Engineer: What is the target, and where does the binder sit?

Analyst: It is a MerR regulatory protein from Actinomycetes. The binder, a 118-residue nanobody, is modelled against a mostly helical site that mixes charged and hydrophobic side chains. All structures and binding effects here are computed predictions, not measurements.

Engineer: The target sequence is: MTERTRGVFAISVAADMVAMQIQNLRVYERRGLVDPDRTAGGTRLYSPADIDRLHRIRDLLAAGLNLAGIAEVLRLEDRVRRLEGEVERLRGRRTP

The starting nanobody is: EVQLVESGGGVVQPGGSLRLSCAASGFTFSSYNMHWYRQAAGIERELIATILSNGKGYYVDSVKGRFTISRDNSENTMYLQMNSLRAEDTGLYYCARPKSWNSSGMYWGQGTLVTVSS

Numbering runs sequentially along each chain, without an antibody scheme, and each variant comes from the best design so far, its parent. The first changes binder Asn33 to Leu in CDR1 and Tyr58 to Arg in CDR2. Asn33 hydrogen-bonds to target Asp52 and His55, while Tyr58 rests against target Val13 and Met17 and hydrogen-bonds to Asp16. What's the likely effect?

Analyst: Likely a large loss in binding, with no reliable placement on the target. Leucine cannot make side-chain hydrogen bonds and arginine lacks the aromatic ring, so either change could be responsible.

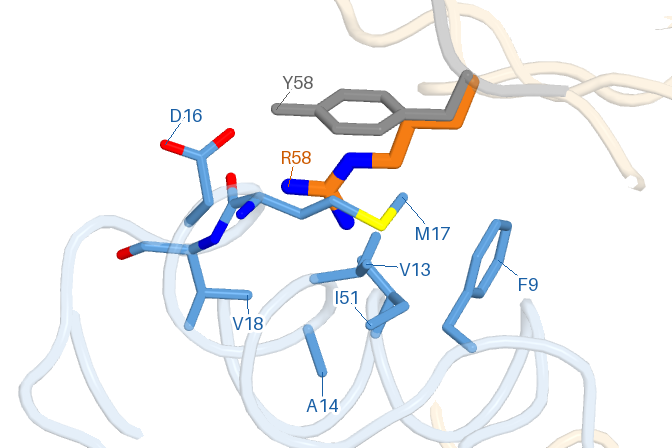
Tyr58 to Arg, overlaid on the parent's pose near target Val13, Asp16 and Met17, with the old side chain gray, the new one orange and target residues blue. Dashes in these pictures mark polar contacts in a single prediction; the description keeps to bonds found in a majority of the models.

Engineer: Binder Thr50 in CDR2 touches target Met17, and Trp101 in CDR3 lies against target Asp52, Arg53, Arg56 and Glu77. Which direction does binding move with Thr50 to Phe and Trp101 to Glu?

Analyst: Sharply downward in the prediction, and the pose becomes uncertain. Glutamate may be repelled by the two target acids, and phenylalanine may be too bulky.

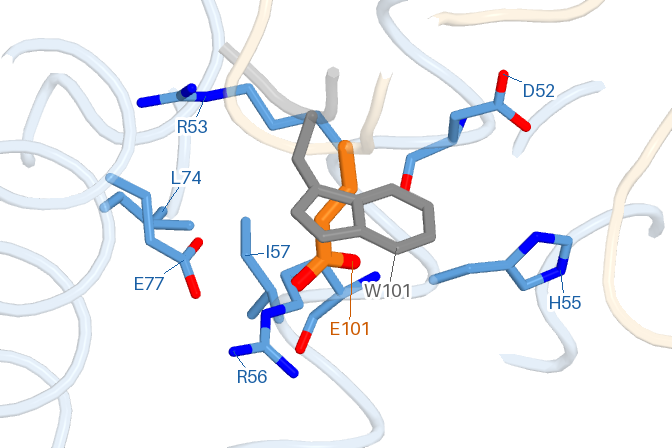
Trp101 to Glu, overlaid near target Asp52, Arg53, Arg56 and Glu77.

Engineer: Binder His35 in CDR1 contacts target Pro48. True or false: a variant with His35 to Tyr, Thr50 to Glu and Trp101 to Tyr binds less tightly than the parent.

Analyst: True, it is predicted to bind far less tightly. No dependable complex emerges. A charge beside target Met17 could be costly, as could the smaller ring at binder position 101.

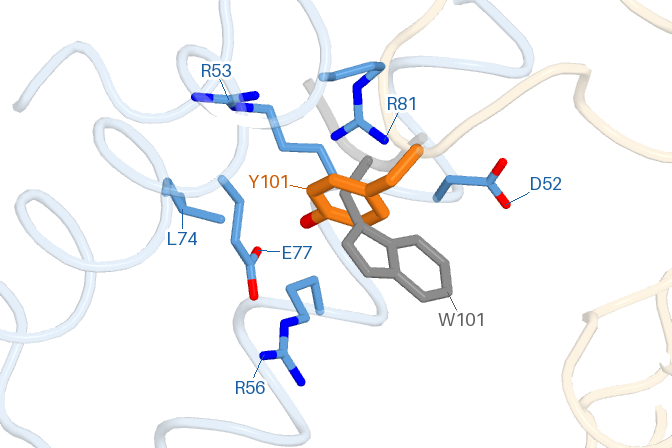
Trp101 to Tyr among target Asp52, Arg53, Arg56 and Glu77.

Engineer: In CDR3, Pro98 sits against target Asp52, and Ser100 grazes target Arg81. Suppose I say that Pro98 to Lys and Ser100 to Asp, together with His35 to Tyr, would impair recognition. True?

Analyst: True, predicted recognition is badly impaired. The new contacts cannot be trusted, but losing proline's rigidity may let CDR3 change shape.

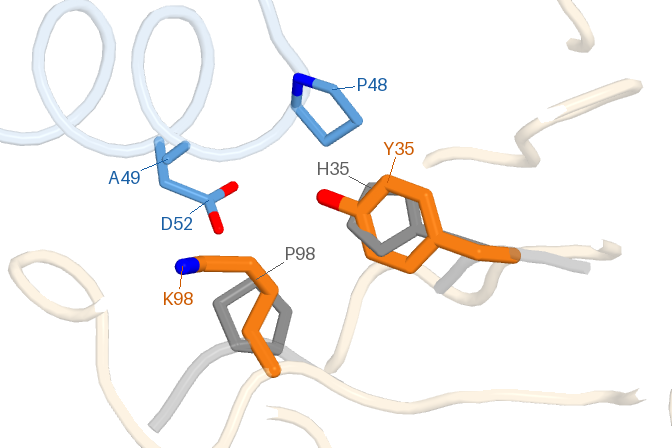
Pro98 to Lys and His35 to Tyr near target Pro48, Ala49 and Asp52.

Engineer: Thr50 and Leu52 in the binder's CDR2 both touch target Met17. What's the likely effect of Thr50 to Asp with Leu52 to Phe?

Analyst: Likely a heavy loss, without a settled pose. Methionine offers a nonpolar surface, which probably suits aspartate poorly, and the rigid phenylalanine ring may not fit where leucine does.

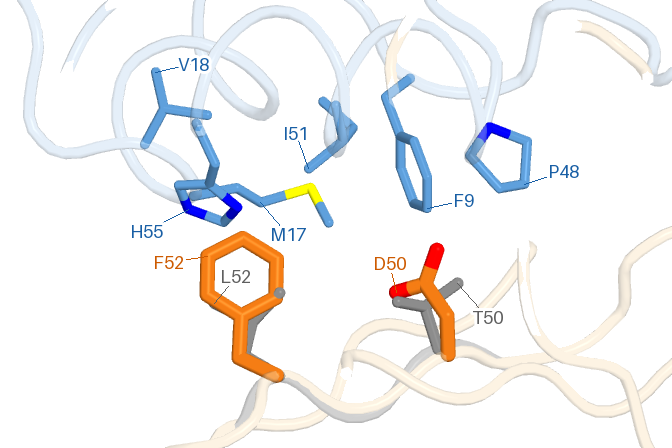
Leu52 to Phe and Thr50 to Asp, overlaid near target Phe9, Met17 and Val18.

Engineer: Which way does binding move with Tyr58 to Phe and Gly105 to Pro? The tyrosine hydrogen-bonds to target Asp16, while the glycine, in CDR3, has no consistent partner.

Analyst: Downward, a clear predicted loss, though milder than the earlier ones. The placement is again unreliable. Phenylalanine keeps the ring but lacks the hydroxyl, so the bond to Asp16 may matter; proline could also distort CDR3.

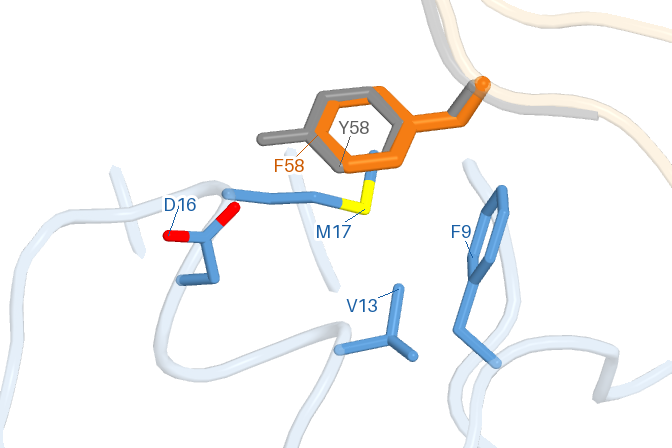
Tyr58 to Phe, overlaid near target Val13, Asp16 and Met17.

Engineer: Take His35 to Tyr, beside target Pro48, with Gly57 to Ala, at a CDR2 position with no lasting target contact. True or false: this variant binds less tightly than the parent.

Analyst: False; it is predicted to bind far more tightly, and it becomes the parent, carrying both changes. Tyr35 still meets Pro48, and Ala57 gains no steady partner. Elsewhere, binder Tyr37, Thr50 and Pro98 pick up target Glu3, Phe9 and Arg4 respectively, while Asn33 loses both hydrogen bonds and Pro98 leaves target Asp52. The larger ring may reseat the nanobody, although neither change is isolated. The earlier losses involving Tyr35 probably reflect the accompanying changes.

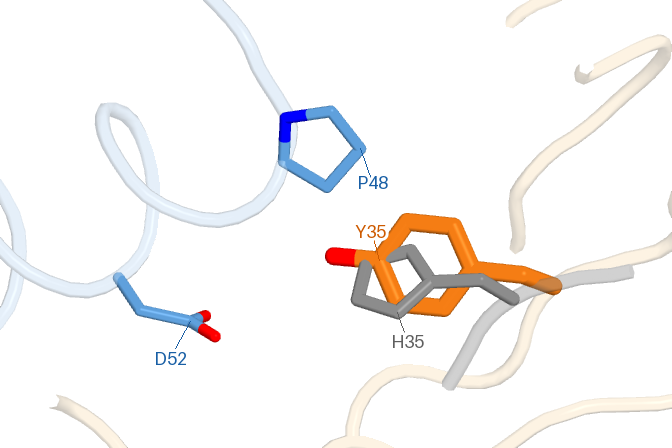
His35 to Tyr beside target Pro48 and Asp52.

Engineer: In this parent, Ser103 in CDR3 makes a backbone hydrogen bond to target Arg4, and Tyr58 keeps its original partners. Tyr35 to Asp, Tyr58 to Phe and Ser103 to Thr would impair recognition. True?

Analyst: True, modelled recognition suffers greatly, and no convincing pose remains. Aspartate is probably a poor substitute for a ring against target Pro48, and the hydroxyl that reaches target Asp16 is also gone.

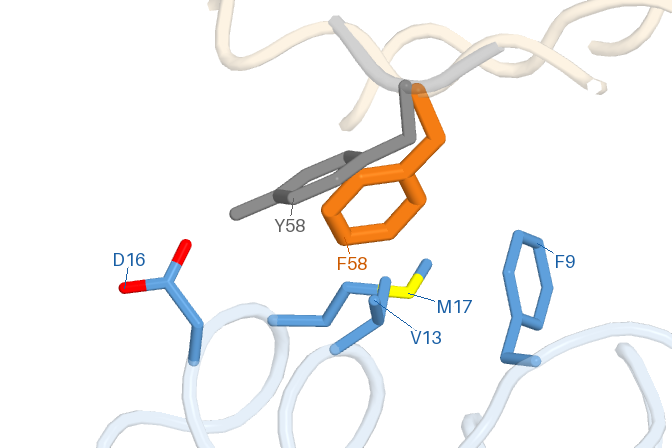
Tyr58 to Phe, overlaid near target Phe9, Val13, Asp16 and Met17.

Engineer: Binder Trp101 now lies against target Asp52, Arg53, Arg56, Leu74 and Glu77, with a backbone hydrogen bond to Arg4, which binder Gly105 only brushes. What's the likely effect of Trp101 to Arg with Gly105 to Tyr?

Analyst: Likely a large loss. Arg101 trades all those contacts for a salt bridge to target Asp59, and Tyr105 merely skims target Arg4 and Arg81. Binder Ser100 loses its backbone bond to Arg4, and binder Asn102 its bonds to target Glu77 and Asp78. A charge pair seemingly cannot replace the broad indole surface.

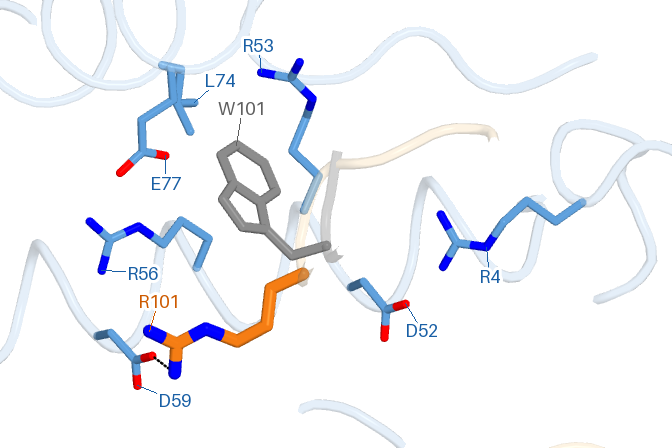
Trp101 to Arg with target Asp52, Arg53, Arg56, Asp59 and Glu77.

Engineer: Where does binding go with Tyr58 to His and Ser103 to Gln, at the binder positions bonded to target Asp16 and Arg4 respectively?

Analyst: Steeply downward, by prediction, leaving no trustworthy contacts. Histidine is shorter and more polar than tyrosine, so it may fail to reach Asp16 while covering target Val13 and Met17. Glutamine could crowd CDR3.

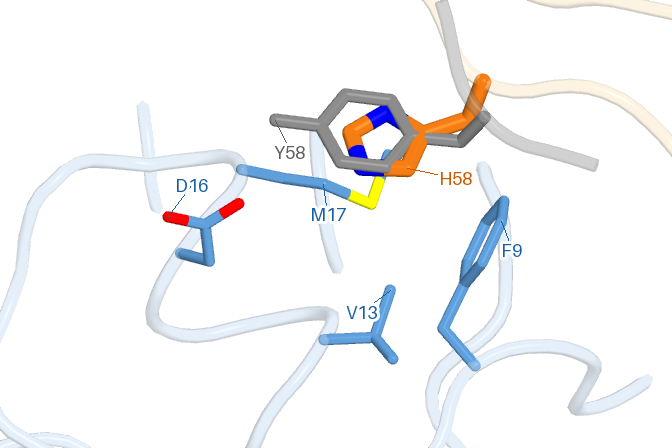
Tyr58 to His near target Val13, Asp16 and Met17.

Engineer: Consider Ala57 to Gly, Gly105 to Ser and Met106 to Tyr. Ala57 has no steady contact, Gly105 grazes target Arg4, and Met106, also in CDR3, leans on that arginine. True or false: the variant binds less tightly.

Analyst: False; computed binding is far tighter, and this becomes the parent. Tyr106 contacts both target Glu3 and Arg4, while Ser105 still only grazes Arg4 and Gly57 has no steady partner. Binder Arg45 stops packing against Glu3, and Ser100 loses its backbone bond to Arg4. The ring's wider coverage is a plausible reason for the gain, but the changes come together. Alanine at 57 appears dispensable.

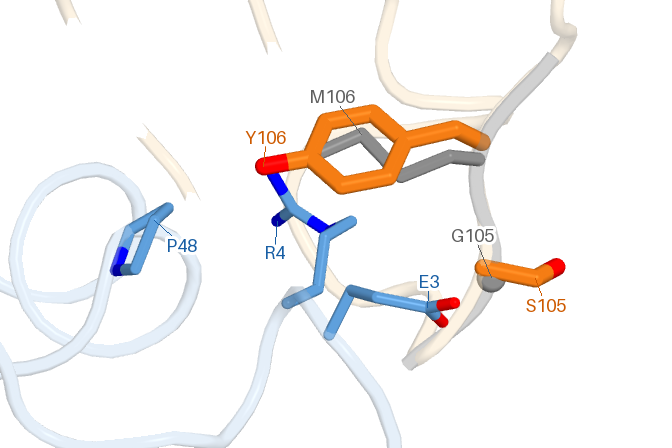
Met106 to Tyr and Gly105 to Ser near target Glu3, Arg4 and Pro48.

Engineer: Ser103 still has its backbone bond to target Arg4, and Tyr106 covers Glu3 and Arg4. Is it true that Ser103 to Thr with Tyr106 to Val would impair recognition?

Analyst: True, and severely in the prediction. Thr103 keeps the bond, but Val106 reaches only Arg4. Binder Tyr37 loses its hydrogen bond to the Glu3 backbone, binder Arg45 exchanges its Glu3 salt bridge for simple packing, and Trp101 loses its backbone bond to Arg4. This suggests that the ring helps hold the target's N-terminal segment in place.

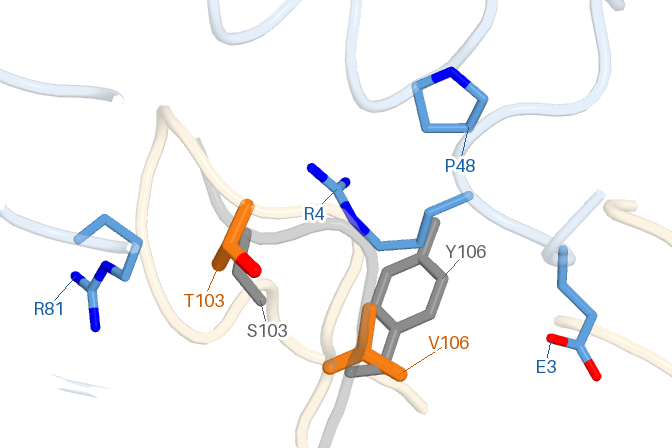
Tyr106 to Val and Ser103 to Thr near target Glu3, Arg4 and Arg81.

Engineer: Pro98 rests on target Arg4, Trp101 retains its helical patch, and Ser104 in CDR3 makes a backbone hydrogen bond to target Thr2. What should I expect from Pro98 to Trp, Trp101 to Asn and Ser104 to Gln?

Analyst: Likely a major loss in binding, with the complex unresolved. Asparagine offers much less surface than tryptophan, and replacing proline with a bulky residue may reshape the loop.

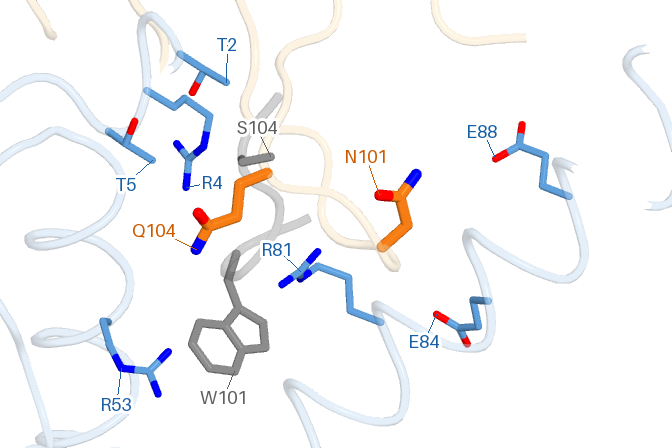
Trp101 to Asn and Ser104 to Gln, overlaid near target Thr2, Arg4, Arg53 and Arg81.

Engineer: Which direction does binding take with Pro98 to Ile, Ser105 to Tyr and Tyr106 to His? All three old residues touch target Arg4, the serine only lightly, and Tyr106 also touches Glu3.

Analyst: Far downward, as modelled. Without a credible pose, contacts cannot explain it, though histidine may cover less of the target and isoleucine may loosen the loop.

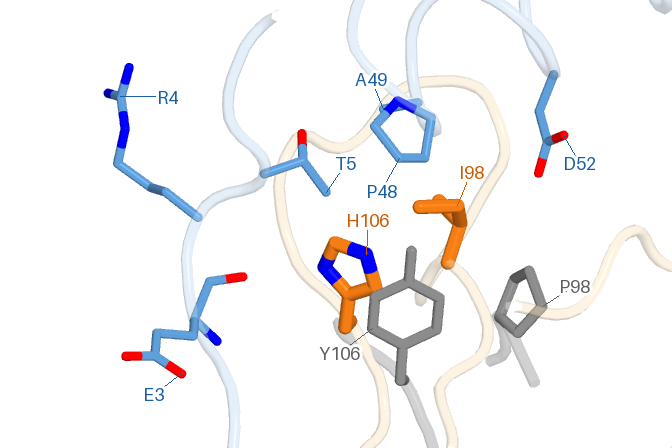
Tyr106 to His and Pro98 to Ile near target Glu3, Arg4 and Pro48.

Engineer: Asn102 in CDR3 hydrogen-bonds to target Asp78 and the Glu77 backbone, and meets Arg81 through packing and a backbone bond. True or false: Asn102 to Gly weakens binding when combined with Ser104 to Gly and Tyr106 to Asp, both along the target's N-terminal segment.

Analyst: True, predicted binding is far weaker. Gly102 scarcely reaches Arg81, and Gly104 has no stable contact. Asp106 packs and forms a salt bridge with target Arg4, but sits near the like-charged target Asp52. Binder Arg45 gains packing against target Glu3, yet Tyr37 loses its bond there, and Arg4 loses Pro98's packing and Trp101's backbone bond. Repulsion and a floppier loop probably outweigh the new bridge.

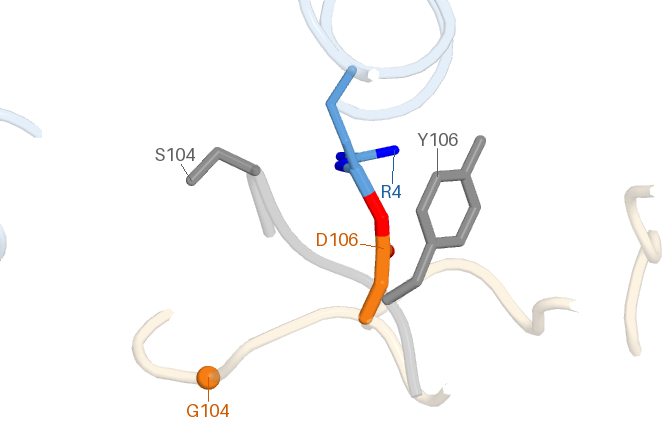
Tyr106 to Asp and Ser104 to Gly near target Arg4, with the parent laid onto the new pose.

Engineer: Binder Tyr35 still meets target Pro48, Tyr58 the patch around Asp16, and Ser103 Arg4. Tyr35 to Thr, Tyr58 to Arg and Ser103 to Thr would impair recognition. True?

Analyst: True, recognition is expected to fall steeply, and no reliable arrangement appears. Removing two aromatic rings from nonpolar partners is a plausible cause, even if arginine could pair with Asp16.

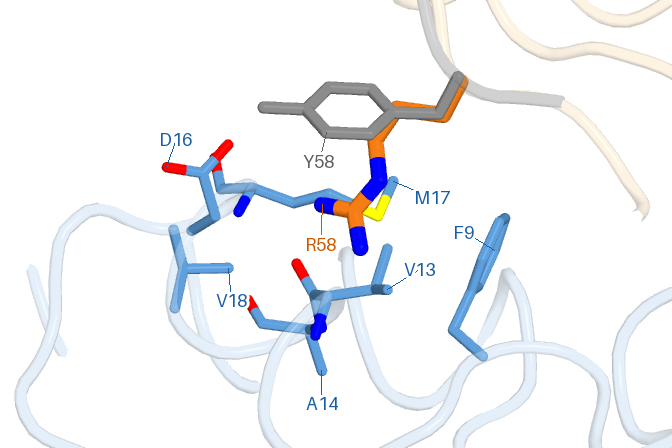
Tyr58 to Arg, overlaid near target Val13, Asp16 and Met17.

Engineer: Which design ranks highest overall?

Analyst: The eleventh variant, which differs from the start by His35 to Tyr, Gly105 to Ser and Met106 to Tyr. Its predicted binding is far better, and its interface is modelled with confidence. Its sequence is: EVQLVESGGGVVQPGGSLRLSCAASGFTFSSYNMYWYRQAAGIERELIATILSNGKGYYVDSVKGRFTISRDNSENTMYLQMNSLRAEDTGLYYCARPKSWNSSSYYWGQGTLVTVSS

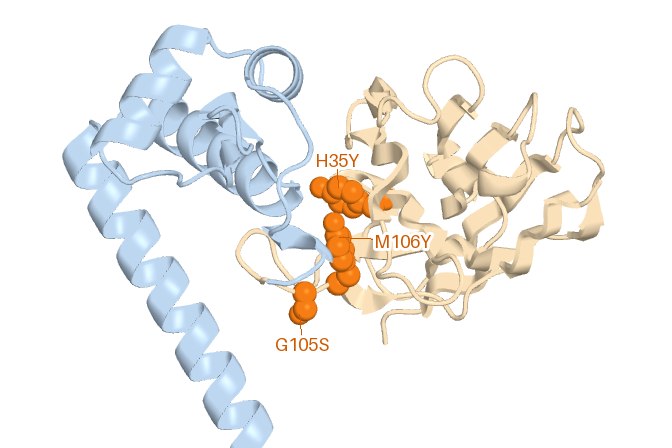
The whole final complex, with the target pale blue, the binder pale orange and side chains that differ from the start as orange spheres.

Engineer: What does this target want from a binder?

Analyst: The predictions favor four aromatic anchors: Tyr35 on target Pro48, Tyr58 on Val13 and Met17 with a hydrogen bond to Asp16, Trp101 across the helical patch around Arg53 and Arg56, and Tyr106 over Glu3 and Arg4. Even charged target residues offer carbon-rich stretches for a ring to cover.

They also favor keeping binder Pro98 and the small polar run from Asn102 to Ser104, with uncharged Leu47, Thr50 and Leu52 facing target Val8, Phe9 and Met17. In the framework, Glu44 pairs with target Arg6, while Tyr37, Arg45 and Trp108 surround target Glu3, though no variant tests those positions.

They disfavor shrinking or charging the anchors, putting an acid or a large ring at binder position 50, and replacing CDR3's hydrogen-bonding residues with glycine. Every variant combines changes, so each single-position preference remains an inference.